Student: The target is the Transposase IS66 C-terminal domain-containing protein from Eubacteriales.

Target sequence: MKTDRGAVGSSMVYSIIQTALANDLKVYEYLVYLLKQMPNTDFNQSPELIEKFVPWSKELPANCYKTKN

Starting binder: PKKYERMGLTKKDIDLILEIIVEELIKLAENHEENEGKSEAELEDEALEKVYNKAKKRMGKDFTEKKADALIQLFSDFMSVLSGIFKIVDPNN

This is the structural model for those sequences.
Amino acid sequence: MKTDRGAVGSSMVYSIIQTALANDLKVYEYLVYLLKQMPNTDFNQSPELIEKFVPWSKELPANCYKTKN
Amino acid sequence: PKKYERMGLTKKDIDLILEIIVEELIKLAENHEENEGKSEAELEDEALEKVYNKAKKRMGKDFTEKKADALIQLFSDFMSVLSGIFKIVDPNN
């Protein structure tokens, strides 16, 4: 974690979105899912939990995936 | 969700704010190349200002100072989560 400013920007969000697209995700649904899980998950106590939310995670709900090309 | 409810946001408020945050972050990413002249801190502040103003407009009188503080914290917390994911997505950064 960096400072409360300058840790995040458009290039970071862009990279996450492009990776989500590459993994056949609906971007909006993926980001909504992350935001909804954030308050229920203690990333500070268990940082390895972040791996459950990466775009290639097999734990993402079915509604995050594009069901058709 | 209890953290932000203890800060004064209802579940309805939280749902509204998360949708606004996601929309503005997608827009931020869509303008990625046009934003190269600004610092990442400036871009984050601009996104927060847009989220803040849209939430204020949509909530009207319900957008109290306490709820505004909660929105800012919610946005900051989400950016921290995205930063964590980004380090895995792009480990050279």

Tutor: Every structure and binding outcome here comes from computation, not experiment.

Student: The first mutant changes binder Ile85 to Gln and Val89 to Gln. What happens?

Tutor: Ile85 packs against target Ile16, Leu34 and Ile50, and Val89 against target Thr19, Pro55 and Trp56. Predicted affinity falls. The binder shifts, with Gln85 meeting target Met38 and Gln89 only grazing target Val54 and Trp56. Polar amides probably suit this largely hydrophobic surface poorly.

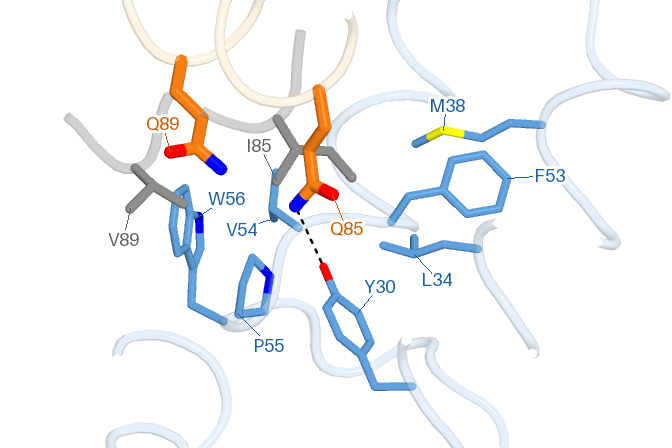
Ile85 to Gln and Val89 to Gln, with old side chains gray, new ones orange, and target residues, including Leu34, Met38 and Trp56, blue. Each close-up shows one of several predicted models, with close polar atoms joined by dashes; the text goes by what most predictions agree on, which may be fewer bonds.

Student: What about Glu19 to Leu in the starting binder?

Tutor: Glu19 just brushes target Tyr28. Predicted binding is essentially unchanged. Leucine rests more fully on that ring, but the contact seems to add little.

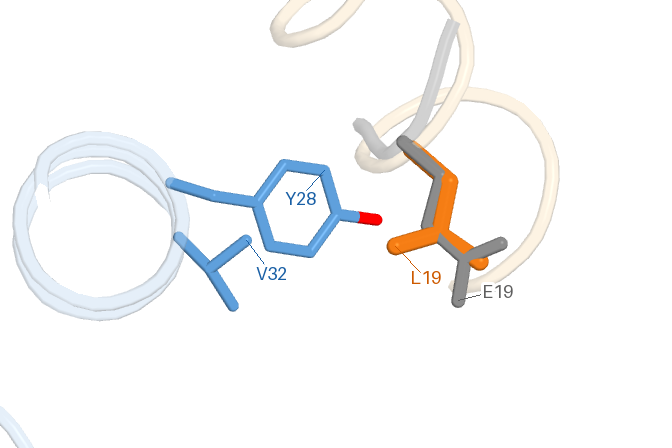
Glu19 to Leu beside target Tyr28 and Val32.

Student: And Glu19 to Tyr with Val22 to Trp?

Tutor: Glu19 skims target Tyr28, while Val22 sits against target Tyr28, Leu31 and Val32. The pair reduces predicted binding. Both new rings meet Tyr28, and Trp22 trades Val32 for target Val27, while binder Ile21 loses target Leu35. Tryptophan may be too bulky here, though its effect is not isolated.

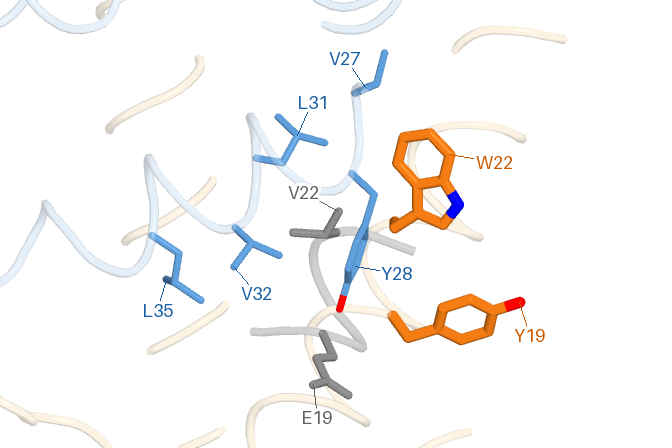
Val22 to Trp and Glu19 to Tyr near target Val27, Tyr28, Leu31 and Val32.

Student: How do Leu28 to Ala and Ala29 to Gly fare?

Tutor: Leu28 touches target Ser10, and Ala29 touches target Val13 and Tyr14. Predicted affinity holds about level. Both smaller residues make only faint contact, but binder Glu44 gains a hydrogen bond to the backbone of target Val8, which may compensate.

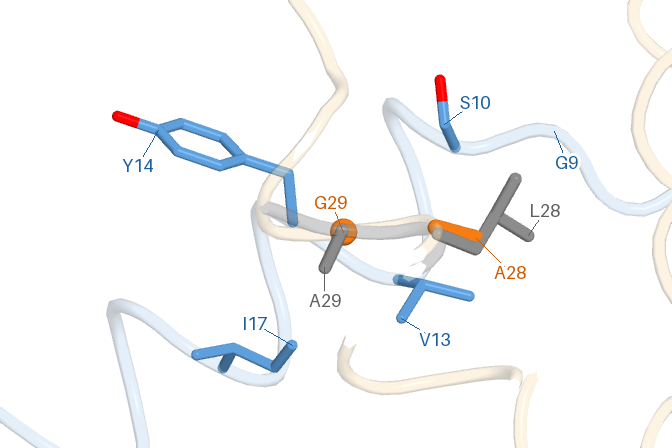
Leu28 to Ala and Ala29 to Gly near target Ser10, Val13 and Tyr14.

Student: What does Asp45 to Leu do?

Tutor: Asp45 forms a salt bridge with target Arg5. Predicted binding stays much the same. Leucine finds no lasting partner, which suggests the bridge contributes little.

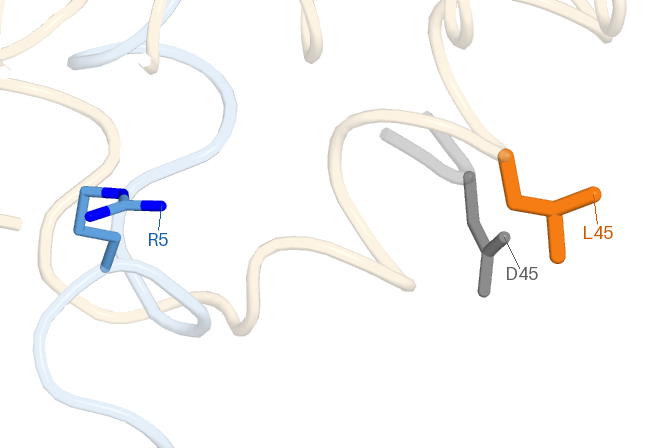
Asp45 to Leu with target Arg5.

Student: How about Leu18 to Ile with Phe86 to Tyr?

Tutor: Leu18 lies against target Leu35 and Lys36, and Phe86 against target Met12, Ser15 and Ile16. Predicted affinity rises, making this the best design so far. Ile18 now meets target Val32 and Leu35, while Tyr86 keeps the old ring's partners. Isoleucine's branching may fit better, or the hydroxyl may suit the polar Ser15. Neither substitution is tested alone, and both carry forward.

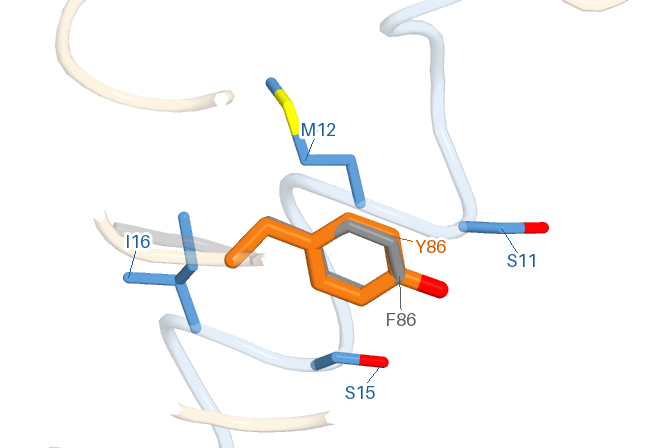
Phe86 to Tyr beside target Met12, Ser15 and Ile16.

Student: On that design, what follows from His32 to Tyr and Glu44 to Tyr?

Tutor: His32 hydrogen-bonds to target Ser10 and touches target Ser11 and Tyr14, while Glu44 rests on target Val8. Predicted binding is about unchanged. The tyrosines keep those neighbors, with packing perhaps making up for the lost hydrogen bond. Neither is retained.

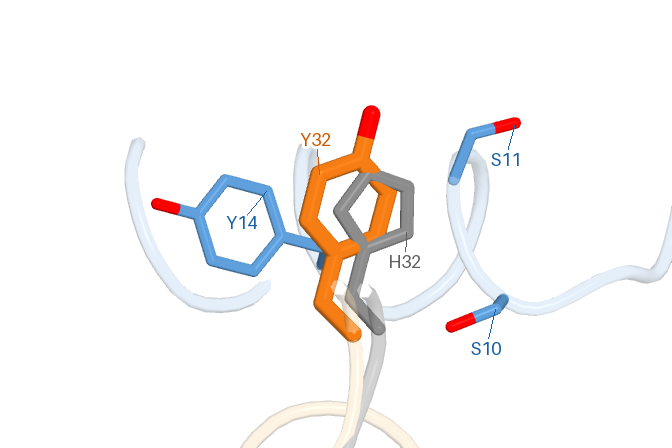
His32 to Tyr near target Ser10, Ser11 and Tyr14.

Student: And Glu40 to Asn alone?

Tutor: Glu40 contacts Ala7 and Gly9 in a target loop, and hydrogen-bonds to that loop's Ser10 and Ser11. Predicted binding is improved, so Asn40 joins the best design so far. It keeps the packing without those hydrogen bonds, and binder Ser80 gains one to target Arg5. The loop may prefer a neutral neighbor, since removing water from a charged group can cost more than its hydrogen bonds repay.

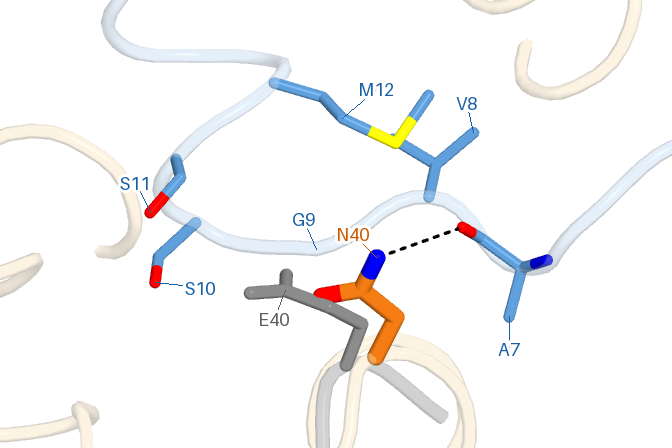
Glu40 to Asn beside target Ala7, Gly9, Ser10 and Ser11.

Student: What comes of Phe78 to Pro with Leu82 to Val?

Tutor: Phe78 covers target Leu34, Leu35 and Met38, and Leu82 touches target Ile16. Here predicted affinity falls. Pro78 retains only Leu35, and Val82 meets target Val8 instead of Ile16. Lost hydrophobic packing is a likely cause, and proline may also distort the binder's fourth helix.

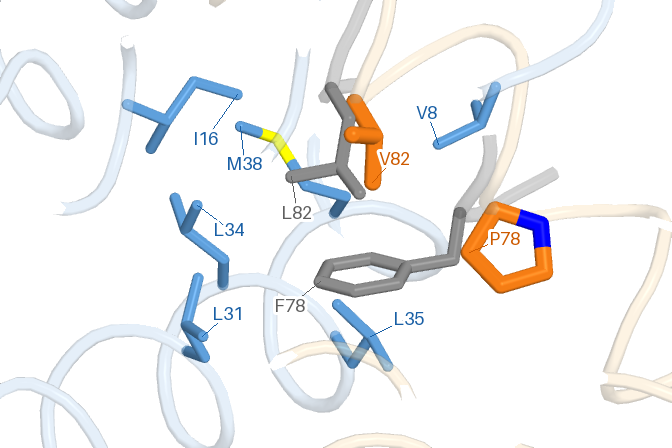
Phe78 to Pro and Leu82 to Val near target Ile16, Leu34, Leu35 and Met38.

Student: What about Asn40 to Gln with Val81 to Phe?

Tutor: Asn40 sits against target Ala7 and Gly9, and Val81 against target Met38 and Phe43. Predicted affinity rises, and this mutant becomes the best design so far. Gln40 moves onto target Met12. Phe81 keeps valine's partners and adds target Leu34, Ile50 and Phe53. The ring plausibly fills a hydrophobic pocket, although Gln40 may share the credit.

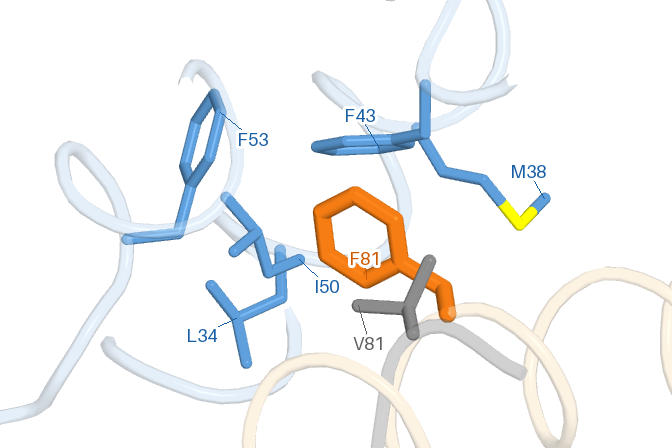
Val81 to Phe among target Leu34, Met38, Phe43, Ile50 and Phe53.

Student: How do Pro1 to Ile and Asn92 to Tyr, near the binder's ends, compare?

Tutor: Pro1 rests on target Pro39, and Asn92 has no stable target contact. Predicted binding is sharply reduced. Ile1 still meets Pro39 and Tyr92 remains unengaged, so the contacts do not explain the drop.

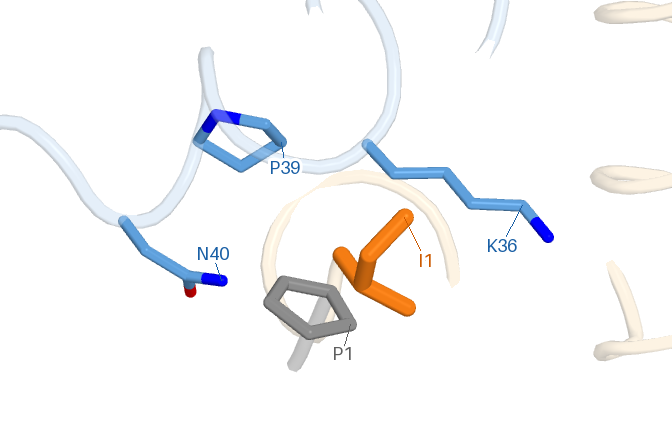
Pro1 to Ile near target Lys36, Pro39 and Asn40.

Student: And Ile18 to Tyr with Glu36 to Tyr?

Tutor: Ile18 contacts target Val32 and Leu35, while Glu36, in a binder loop, grazes target Gly9. There is little change in predicted affinity. Tyr18 lies against target Leu35 and Lys36 and hydrogen-bonds to the Leu35 backbone, perhaps offsetting the loss of Val32. Tyr36 only brushes target Val8. Neither is kept.

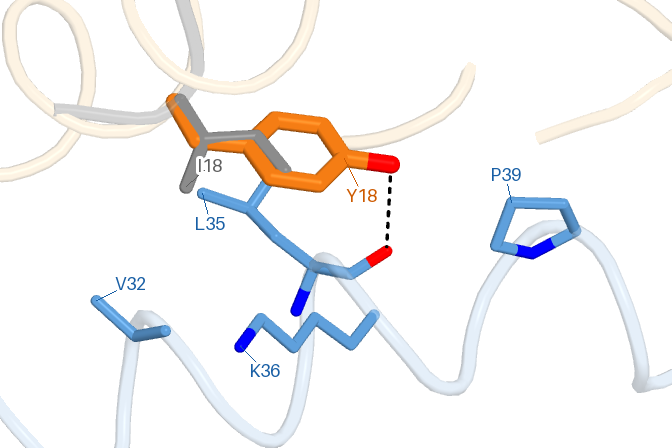
Ile18 to Tyr beside target Val32, Leu35 and Lys36.

Student: What happens with Glu44 to Tyr and Phe81 to Trp?

Tutor: Glu44 now lightly touches target Met12, and Phe81 occupies its hydrophobic pocket. Predicted affinity falls. Tyr44 has no steady partner, Trp81 exchanges target Ile50 for Thr41, and binder Ile85 loses target Ile16 and Phe53. Since an earlier mutant tolerates Tyr44, crowding by the larger ring at 81 seems the likelier cause.

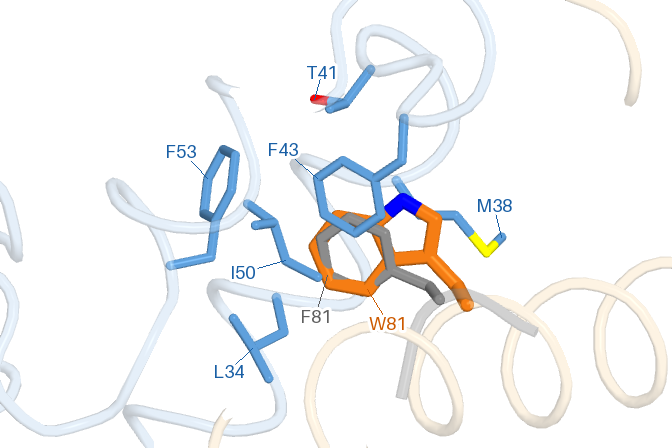
Phe81 to Trp among target Met38, Thr41, Phe43, Ile50 and Phe53.

Student: How about Glu36 to Phe with Asp77 to Lys?

Tutor: Glu36 skims target Gly9, and Asp77 lies against target Met38. This mutant has reduced predicted binding. Phe36 makes no lasting contact, and Lys77 stays on Met38 while binder Tyr4 loses it. Given that tyrosine is tolerated at 36, the longer, oppositely charged lysine may be responsible, but that is uncertain.

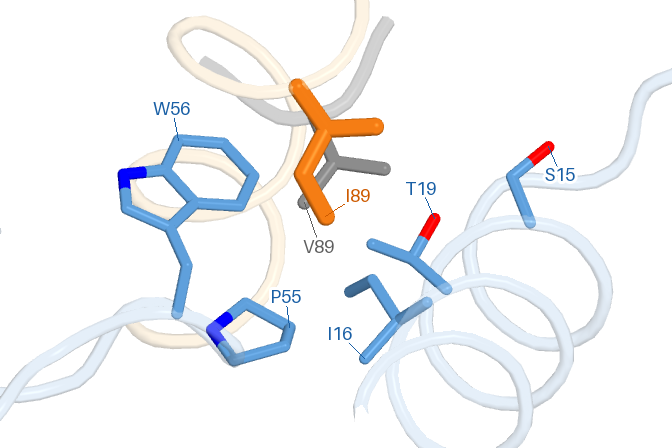
Glu36 to Phe with target Asp4, Val8 and Gly9.

Student: What do Tyr4 to Leu and Ala29 to Val do?

Tutor: Tyr4 spans target Met38 and Pro39, and Ala29 now sits against target Tyr14 and Ile17. Together the substitutions lower predicted affinity. Leu4 reaches only Pro39, and Val29 gains target Val13 as binder Leu28 loses it. Either the missing ring or crowding around position 29 could account for this.

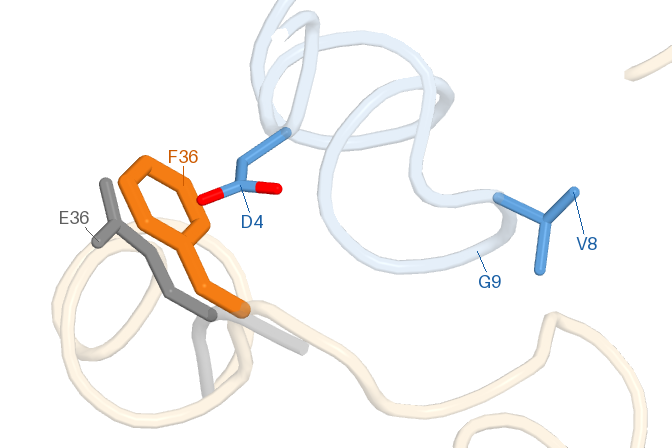
Ala29 to Val near target Val13, Tyr14 and Ile17.

Student: And Phe81 to Leu with Val89 to Ile?

Tutor: That mutant and the two just discussed come after another in the series, Asn35 to Glu with Val89 to Ile, made on the same best design so far. Asn35 has no steady target contact, and Val89 meets target Thr19, Pro55 and Trp56. Predicted binding is about unchanged. Glu35 grazes target Val8 and Ile89 adds target Ile16, so the extra carbon seems tolerated without benefit.

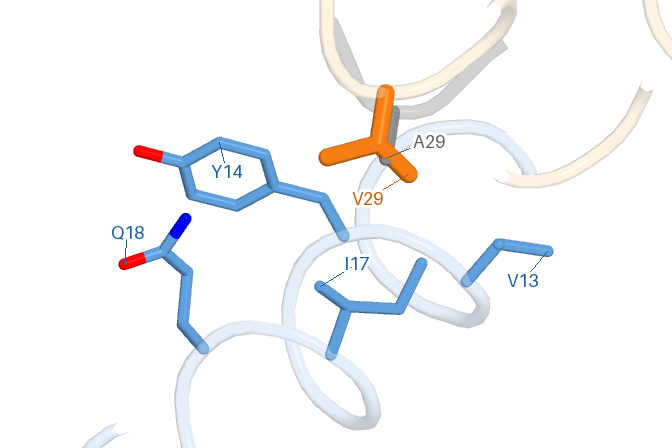
Ala29 to Val with target Val13, Tyr14, Ile17 and Gln18.

Student: Then how does Phe81 to Leu with Val89 to Ile fare?

Tutor: Phe81 touches target Leu34, Met38, Phe43, Ile50 and Phe53, and Val89 has the partners just described. Predicted affinity stays about level, and neither substitution is kept. Leu81 retains only Met38 and Phe43, while Ile89 again adds target Ile16. An aromatic ring at 81 therefore appears dispensable, at least alongside Ile89.

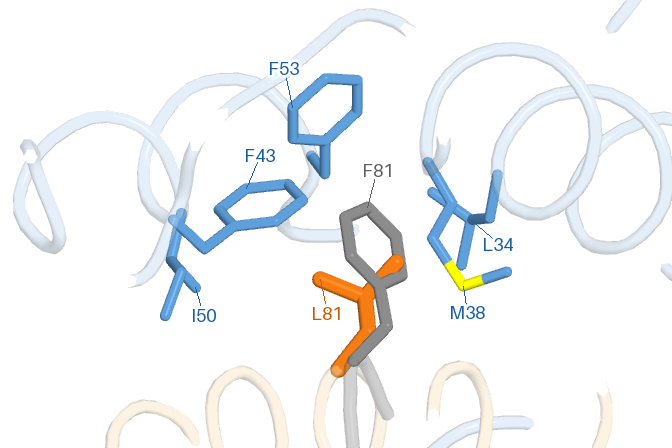
Phe81 to Leu among target Leu34, Met38, Phe43, Ile50 and Phe53.

Student: Which design is best overall?

Tutor: The one combining Leu18 to Ile, Glu40 to Gln, Val81 to Phe and Phe86 to Tyr. Its predicted binding is greatly improved over the start, and its modelled interface is confident.

Its sequence: PKKYERMGLTKKDIDLIIEIIVEELIKLAENHEENEGKSQAELEDEALEKVYNKAKKRMGKDFTEKKADALIQLFSDFMSFLSGIYKIVDPNN

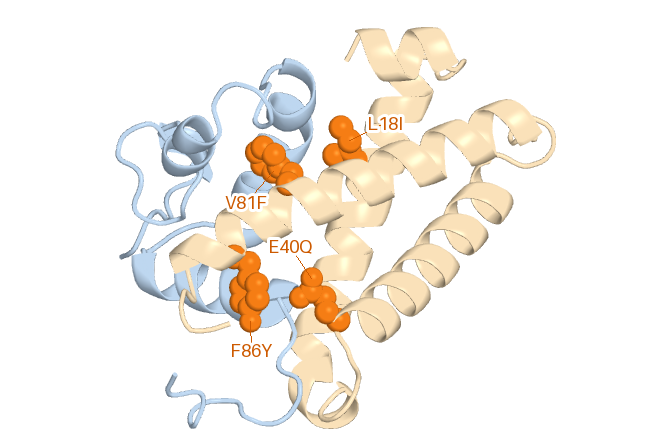
The whole final complex, with the target pale blue, the binder pale orange and side chains that differ from the start as orange spheres.

Student: What does this target want from a binder?

Tutor: The predictions favor a hydrophobic face on the binder's fourth helix. Phe78 and Phe81 cover target Leu34 and Met38, Leu82, Ile85 and Tyr86 gather around target Ile16, and Ile88 and Val89 meet target Trp56. On the second helix, they favor compact nonpolar residues such as Ile18 and Val22 against target Val32 and its neighbors. They also favor a neutral amide at binder position 40, and keeping binder Pro1 and Tyr4 beside target Pro39.

The substitutions to avoid, each seen only as part of a pair, include glutamine at binder positions 85 and 89, proline at 78, valine at 82, lysine at 77 and tryptophan at 22 or 81.